This lesson follows one small protein as it is altered step by step to suit its target, a phage-related protein from bacteria of the candidate phyla; the sequence shown may be only one domain of it. Every structure, contact and binding outcome here is a computer prediction, and none has been measured.

Target sequence: MAWNIYFFQTARGEKVVKEFIKNLEGKTIGKISHNLDLLKIHGPFLGMPYSKKLTKEISELRIRGREEIRILYTFSKNSIYLLHAFKKKTQKTPKKEIKIAEERKNILDTI

Starting binder sequence: DENMKNVPEEEIREQAQAGLEALLSMGYTKKQIIATAKELKKMFEKKGFFPLALYKQYVIEFAQ

The binder is a 64-residue minibinder with three helices, and it sits on a target surface that mixes greasy and positively charged patches. Its first loop lies along the target's Pro49, Tyr50 and Arg64, where the binder's Glu2 forms a salt bridge with the target's Lys31. On helix 1, the binder's Glu11 pairs with the target's Lys52, and Gln15 hydrogen-bonds to the backbone of Lys53. Helix 2 of the binder leans on the target's Phe45, largely through Thr36, Ala37 and Leu40. Helix 3 adds Pro51, Leu52, Tyr55 and Lys56, which meet the target between His42 and Tyr50.

Each variant below carries two substitutions and is compared with the current lead, the best design so far. Because the two are made together, their effects can rarely be separated.

## Variant 1: positions 37 and 49

Proline in place of Ala37, with valine in place of Phe49, is predicted to be strongly harmful, so the starting design remains the current lead. Ala37 sits in helix 2 against the target's Phe45, while Phe49, in a loop, only grazes Tyr50. The model finds no trustworthy placement for the variant. A likely reason is that proline disrupts a helix when placed within it.

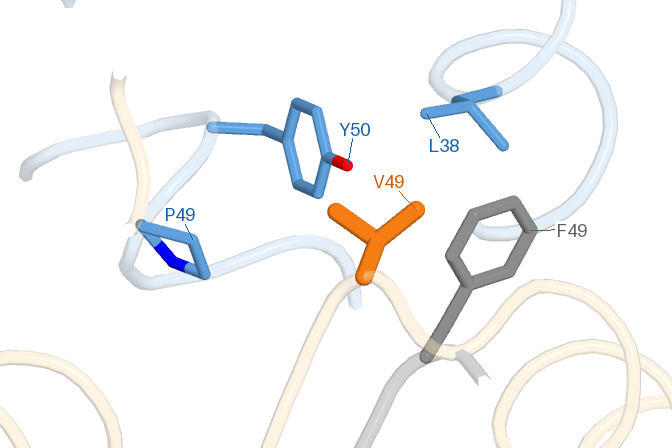
Valine in place of the binder's Phe49, laid onto the earlier design's pose near the target's Leu38, Pro49 and Tyr50; the old side chain is gray, the new one orange and the target's residues blue. These views use one predicted model apiece and draw its polar contacts as dashes; the discussion ignores those that don't recur across predictions.

## Variant 2: positions 26 and 36

Tryptophan replaces Met26 and leucine replaces Thr36. Together they are predicted to be strongly harmful, and neither is kept. Met26, on helix 1, touches the target's Pro44 and Phe75; tryptophan keeps only Phe75. On helix 2, Leu36 still rests on Phe45, as threonine did. Tryptophan's bulk may fit this spot poorly, since the neighboring Tyr28 also loses Pro44.

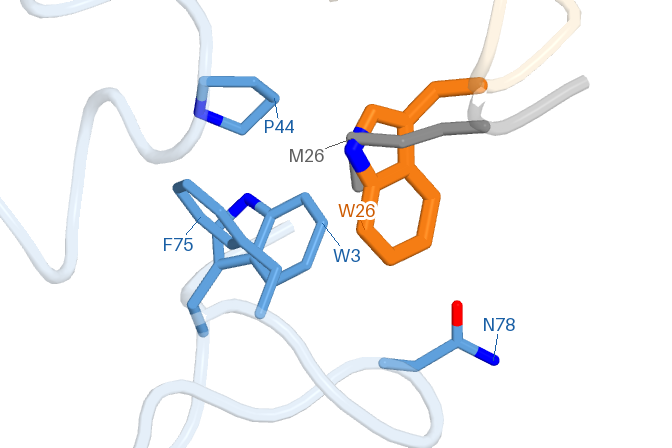
Tryptophan in place of the binder's Met26, near the target's Trp3, Pro44, Phe75 and Asn78.

## Variant 3: positions 2 and 36

The next pair is valine in place of Glu2 and methionine in place of Thr36, and it too is predicted to be strongly harmful. The current lead is unchanged. In the first loop, Glu2 has a salt bridge with the target's Lys31 and a hydrogen bond to the backbone of Gly65. Valine, uncharged and nonpolar, can supply neither and holds no lasting contact. Met36 still covers Phe45, so the contacts give no clear sign of trouble there.

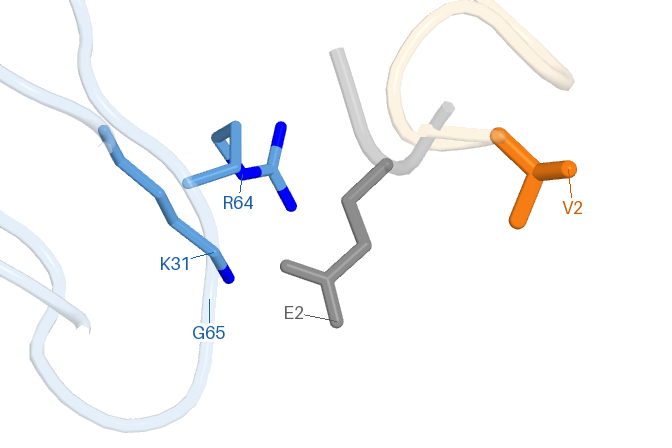
Valine in place of the binder's Glu2, near the target's Lys31, Arg64 and Gly65.

## Variant 4: positions 7 and 12

With glutamate in place of Val7 and leucine in place of Ile12, the prediction is harmless: the variant comes out about level with the current lead, which stays as it is. Val7, in the loop before helix 1, rests on the target's Pro49, and glutamate gives that up. On helix 1, Leu12 settles against Met48, which isoleucine only brushed. This new greasy contact may offset the loss at position 7.

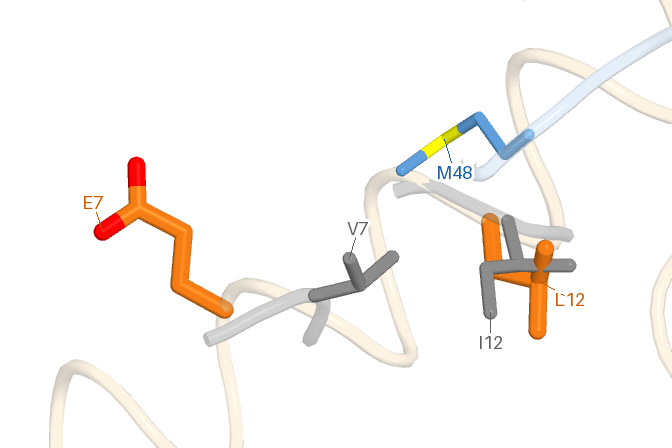
Glutamate in place of the binder's Val7 and leucine in place of Ile12, with the old binder laid onto the new pose, near the target's Met48.

## Variant 5: positions 56 and 58

Methionine in place of Lys56 and phenylalanine in place of Tyr58 are together predicted to be helpful, and both carry forward in a new current lead. The contacts alone would not suggest it. On helix 3, Lys56 hydrogen-bonds to the target's His42 and to the backbone of Phe45, whereas Met56 merely grazes Phe45. Position 58 has no lasting target contact either way. One possible reason is that methionine avoids the cost of stripping water from a charged lysine.

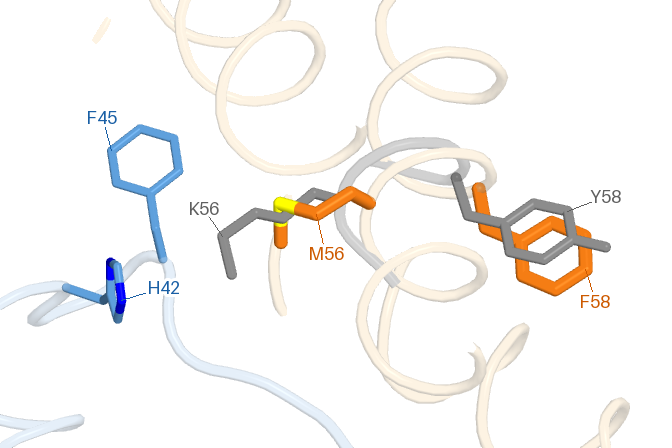
Methionine in place of the binder's Lys56 and phenylalanine in place of Tyr58, near the target's His42 and Phe45.

## Variant 6: positions 1 and 15

Serine in place of Asp1 and threonine in place of Gln15 make a variant predicted to be strongly harmful; the current lead stands. Asp1, at the start of the binder, loses its hydrogen bond to the target's Tyr50 when it becomes serine. On helix 1, Gln15 touches Met48, Lys52 and Lys53 and hydrogen-bonds to the backbone of Lys53. Threonine keeps the first two but loses Lys53 entirely, probably because it is shorter.

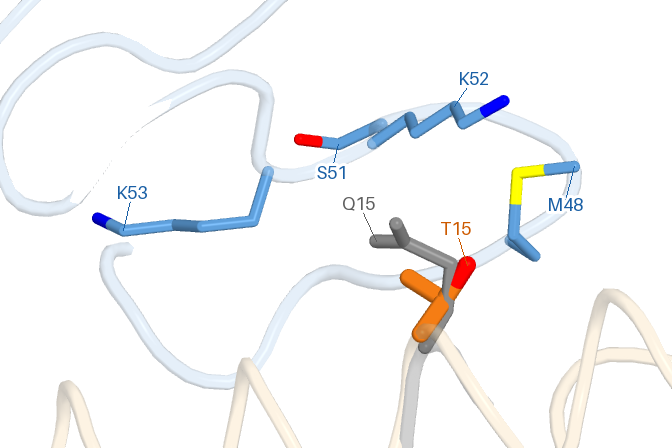
Threonine in place of the binder's Gln15, near the target's Met48, Ser51, Lys52 and Lys53.

## Variant 7: positions 7 and 15

Here methionine replaces both Val7 and Gln15, a change predicted to be strongly harmful and not kept. The model offers no reliable pose, so new contacts cannot be read. What is at stake is Val7's contact with the target's Pro49 and Gln15's hold on Met48, Lys52 and Lys53. Methionine is similar in length to glutamine but lacks its polar amide, which may matter beside the backbone of Lys53.

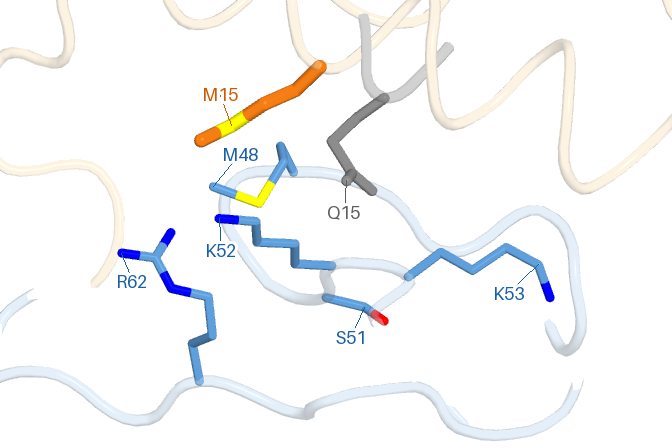
Methionine in place of the binder's Gln15, near the target's Met48, Ser51, Lys52, Lys53 and Arg62.

## Variant 8: positions 19 and 22

Serine in place of Gly19 and lysine in place of Ala22, both on helix 1, are predicted to be strongly harmful, leaving the current lead in place. Yet Lys22 gains contacts: it still touches the target's Lys53, hydrogen-bonds to the backbone of Lys56 and forms a salt bridge with Glu57. Ser19 only skims Pro44 and Lys53. A plausible cost is the added positive charge so close to the target's own lysines.

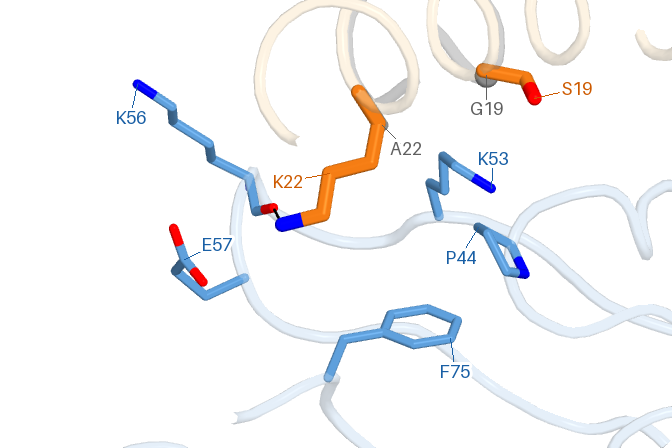
Lysine in place of the binder's Ala22 and serine in place of Gly19, near the target's Pro44, Lys53, Lys56, Glu57 and Phe75.

## Variant 9: positions 40 and 49

Tyrosine takes the place of both Leu40 and Phe49. The prediction is harmless, about even with the current lead, which does not change. On helix 2, Leu40 rests on the target's Phe45; Tyr40 does so too and adds His42. Tyr49, in the loop, brushes His34, Leu38 and Tyr50. Tyrosine's aromatic ring probably lets it stand in for leucine against Phe45.

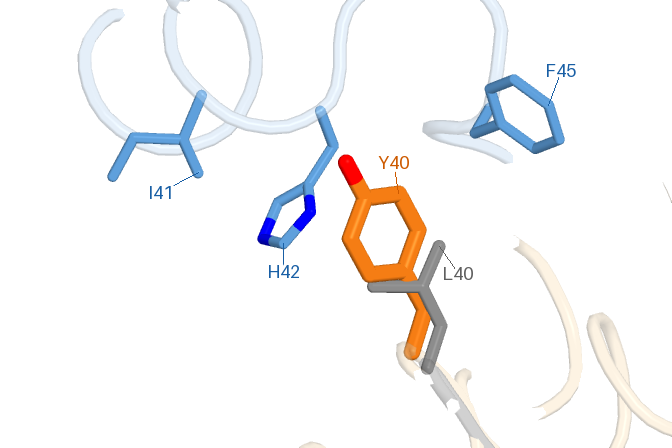
Tyrosine in place of the binder's Leu40, near the target's Ile41, His42 and Phe45.

## Variant 10: positions 40 and 55

Alanine in place of Leu40, joined by arginine in place of Tyr55, is predicted to be strongly harmful, and the current lead is retained. Leu40 covers the target's Phe45 from helix 2, and Tyr55, on helix 3, lies against Gly47 and Met48. The variant has no dependable modelled pose. Alanine is probably too small to cover Phe45 as leucine does, though the arginine may be equally to blame.

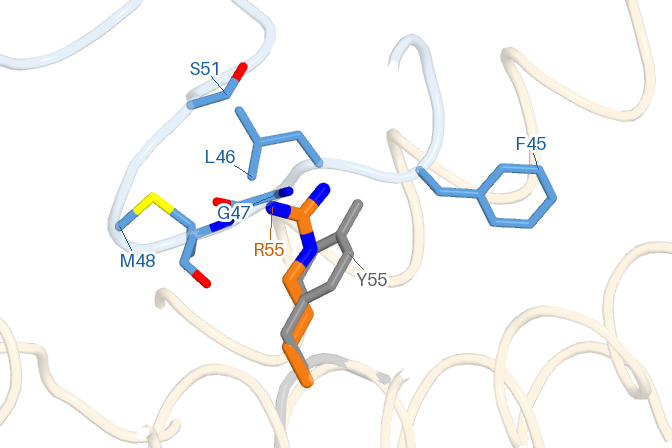
Arginine in place of the binder's Tyr55, laid onto the earlier design's pose near the target's Phe45, Leu46, Gly47, Met48 and Ser51.

## Variant 11: positions 22 and 36

Histidine in place of Ala22 and lysine in place of Thr36 are predicted to be helpful as a pair. Both join Met56 and Phe58 in the new current lead. On helix 1, Ala22 touches only the target's Lys53, while His22 also reaches Phe75, perhaps because its ring is larger and aromatic. Lys36, on helix 2, stays against Phe45 as threonine did. In the first loop, Asn3 gains a hydrogen bond to the backbone of Pro49.

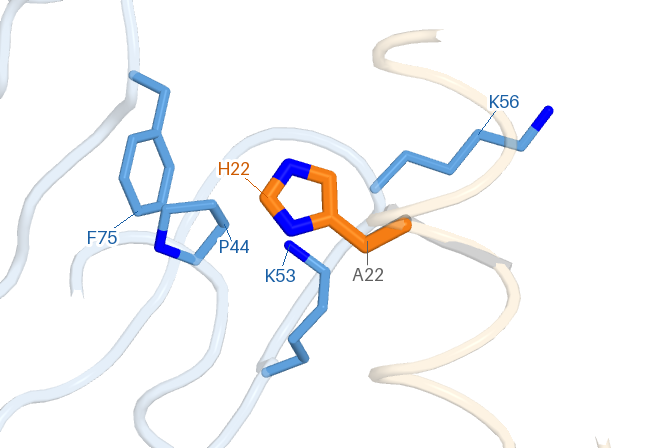
Histidine in place of the binder's Ala22, near the target's Pro44, Lys53, Lys56 and Phe75.

## Variant 12: positions 11 and 15

Arginine in place of Glu11, alongside tyrosine in place of Gln15, is predicted to be harmful, and neither is adopted. Glu11, on helix 1, forms a salt bridge with the target's Lys52 and touches Met48. Arginine instead brings a positive charge near that lysine, and repulsion is a likely cost. Tyr15 keeps Met48 and Lys52 but loses glutamine's hydrogen bond to the backbone of Lys53.

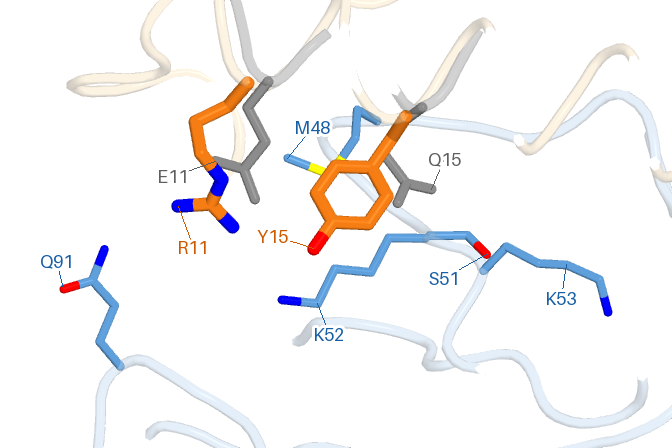
Tyrosine in place of the binder's Gln15 and arginine in place of Glu11, near the target's Met48, Ser51, Lys52, Lys53 and Gln91.

## Variant 13: positions 3 and 33

Valine in place of Asn3 and leucine in place of Ile33 are predicted to be harmful, so the current lead holds. In the first loop, Asn3 hydrogen-bonds to the target's backbone at Pro49, Arg62 and Arg64. Valine still touches Pro49, Tyr50 and Arg64, but its nonpolar side chain cannot make those bonds, the likeliest source of the loss. On helix 2, Leu33 actually improves on isoleucine's faint contact with Phe45.

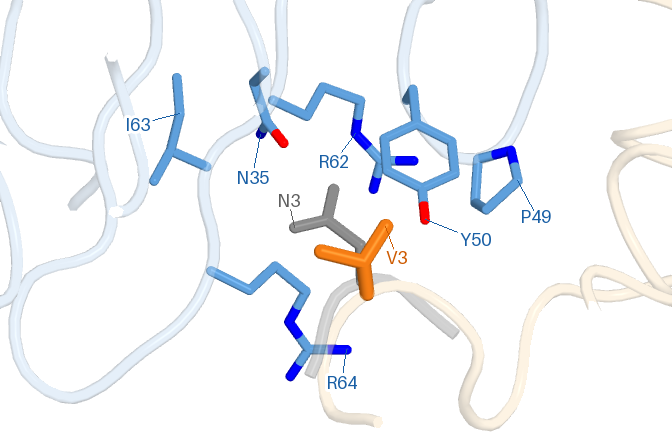
Valine in place of the binder's Asn3, near the target's Asn35, Pro49, Tyr50, Arg62, Ile63 and Arg64.

## Variant 14: positions 18 and 40

Tryptophan in place of Ala18 and valine in place of Leu40 are predicted to be harmful, and the current lead keeps its alanine and leucine. Trp18, on helix 1, gains broad contact with the target's Lys53, Leu54 and Thr55, where alanine hardly reached. On helix 2, Val40 touches His42 but loses leucine's contact with Phe45. Valine's smaller size may explain that loss, although the tryptophan could also contribute.

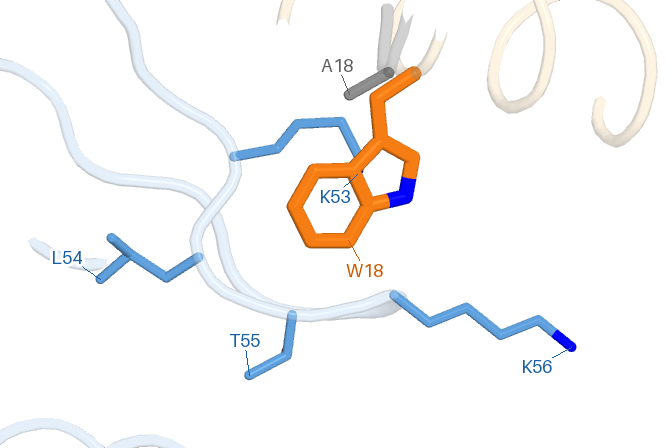
Tryptophan in place of the binder's Ala18, near the target's Lys53, Leu54, Thr55 and Lys56.

## Variant 15: positions 2 and 51

Lysine in place of Glu2 and tyrosine in place of Pro51 are predicted to be harmless overall, about equal to the current lead, which is kept. Lys2 has the wrong charge to pair with the target's Lys31, and it loses Arg64 and Gly65 as well. Tyr51, on helix 3, stays against Pro49, as proline did. The contacts do not explain why such losses in the first loop cost so little.

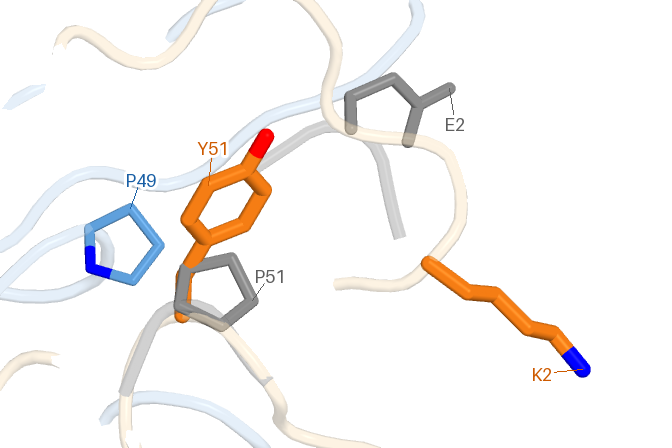
Lysine in place of the binder's Glu2 and tyrosine in place of Pro51, with the old binder laid onto the new pose, near the target's Pro49.

## Variant 16: positions 11 and 43

Aspartate in place of Glu11 and serine in place of Met43 give another variant predicted to be harmless, with no change to the current lead. Asp11 only skims the target's Met48 and no longer forms the salt bridge with Lys52. Still, it keeps a negative charge in that area, which may be enough. Met43, on helix 2, merely grazed His42, so serine gives up little.

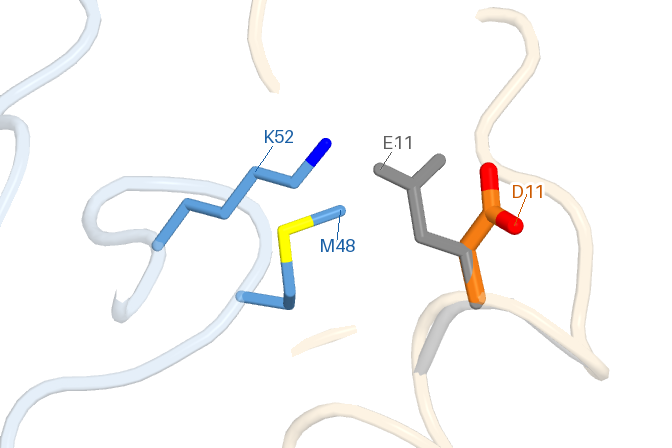
Aspartate in place of the binder's Glu11, near the target's Met48 and Lys52.

## Variant 17: positions 5 and 33

Valine in place of Lys5 and alanine in place of Ile33 are predicted to be harmful, and both are set aside. In the first loop, the backbone of Lys5 hydrogen-bonds to the target's Arg64; Val5 only grazes that residue. Since any residue but proline could offer the same backbone, the loop has probably shifted. Ala33, on helix 2, brushes Phe45 just as isoleucine did.

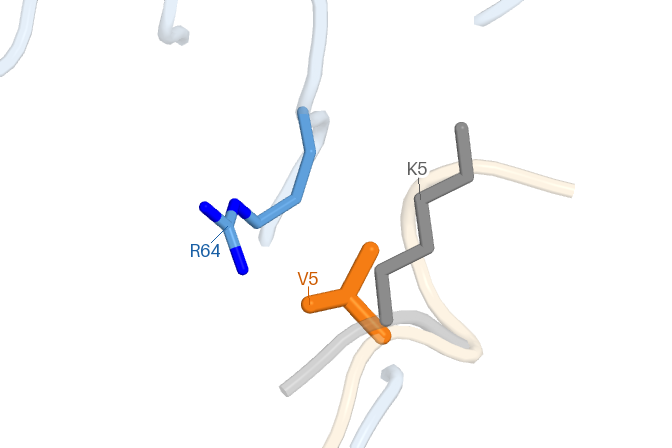
Valine in place of the binder's Lys5, near the target's Arg64.

## Variant 18: positions 2 and 56

Lysine in place of Glu2 returns, now with aspartate in place of Met56, and the pair is predicted to be harmful. The current lead is untouched. Lys2 again has no lasting contact with the target, and Asp56, on helix 3, skims Phe45 much as methionine did. The same lysine was harmless beside Tyr51, so suspicion falls on aspartate, whose charge suits a greasy neighbor poorly. That remains unproven, because Tyr51 may have compensated.

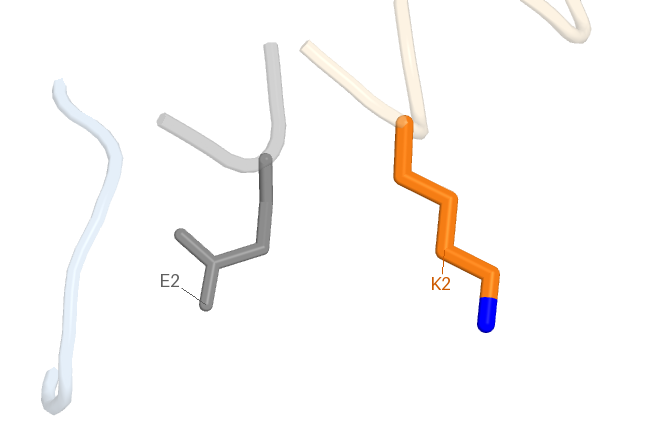
Lysine in place of the binder's Glu2, with the old binder laid onto the new pose; no target residue is close enough to be drawn.

## Variant 19: positions 1 and 15

Tryptophan in place of both Asp1 and Gln15 is predicted to be strongly harmful, and the current lead is not replaced. Asp1 hydrogen-bonds to the target's Tyr50 and rests on it; Gln15 touches Met48 and Lys52 and hydrogen-bonds to the backbone of Lys53. No credible modelled pose emerges for the variant. Tryptophan may simply be too bulky at one or both positions.

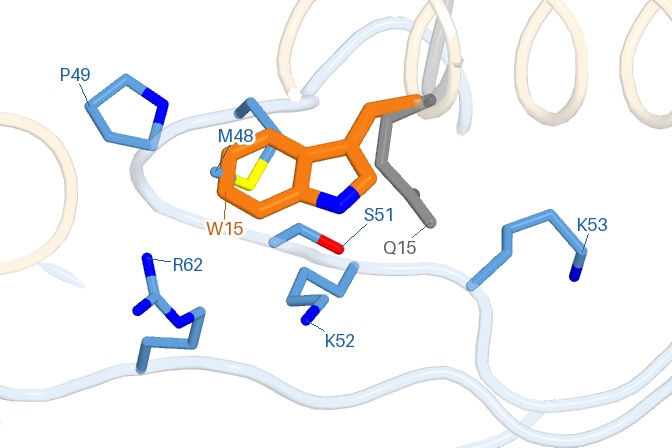
Tryptophan in place of the binder's Gln15, laid onto the earlier design's pose near the target's Met48, Pro49, Ser51, Lys52, Lys53 and Arg62.

## The final design

The best design overall is the lead set by Variant 11. It differs from the start by four substitutions: His22, Lys36, Met56 and Phe58. It is predicted to bind far better than the starting design, with a confidently modelled interface.

Final binder sequence: DENMKNVPEEEIREQAQAGLEHLLSMGYTKKQIIAKAKELKKMFEKKGFFPLALYMQFVIEFAQ

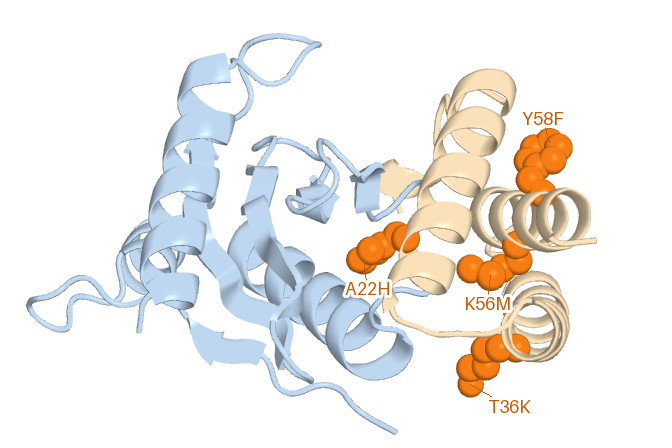
The whole final complex, with the target pale blue, the binder pale orange and the side chains that differ from the start shown as orange spheres.

## What this target wants from a binder

On helix 1, the predictions most consistently favor glutamine at position 15, beside the target's Met48, Lys52 and the backbone of Lys53. Threonine, methionine, tyrosine and tryptophan all appear in losing variants, though always with a second substitution. Position 11 favors an acid near Lys52: aspartate is tolerated, while arginine appears in a losing pair. At position 22, histidine belongs to a helpful pair and lysine to a strongly harmful one, which argues for an aromatic ring over added positive charge.

Against Phe45, position 40 seems to need a large side chain. Leucine and tyrosine serve, while valine and alanine appear in losing pairs. Lysine is the favored choice at position 36, but its own share of the gain is unknown. Near Phe45 on helix 3, position 56 favors uncharged methionine over lysine or aspartate, again with partners involved.

In the first loop, asparagine at position 3 looks valuable for its hydrogen bonds to the target's backbone, and Asp1 for its contact with Tyr50. Glu2 is less certain: its salt bridge with Lys31 looks attractive, yet one variant without it holds level.

The predictions therefore advise against proline within helix 2, extra positive charge near the target's lysines, and bulk added for its own sake. They also warn against counting contacts: some variants gain them and fare worse, and one helpful pair gives up hydrogen bonds.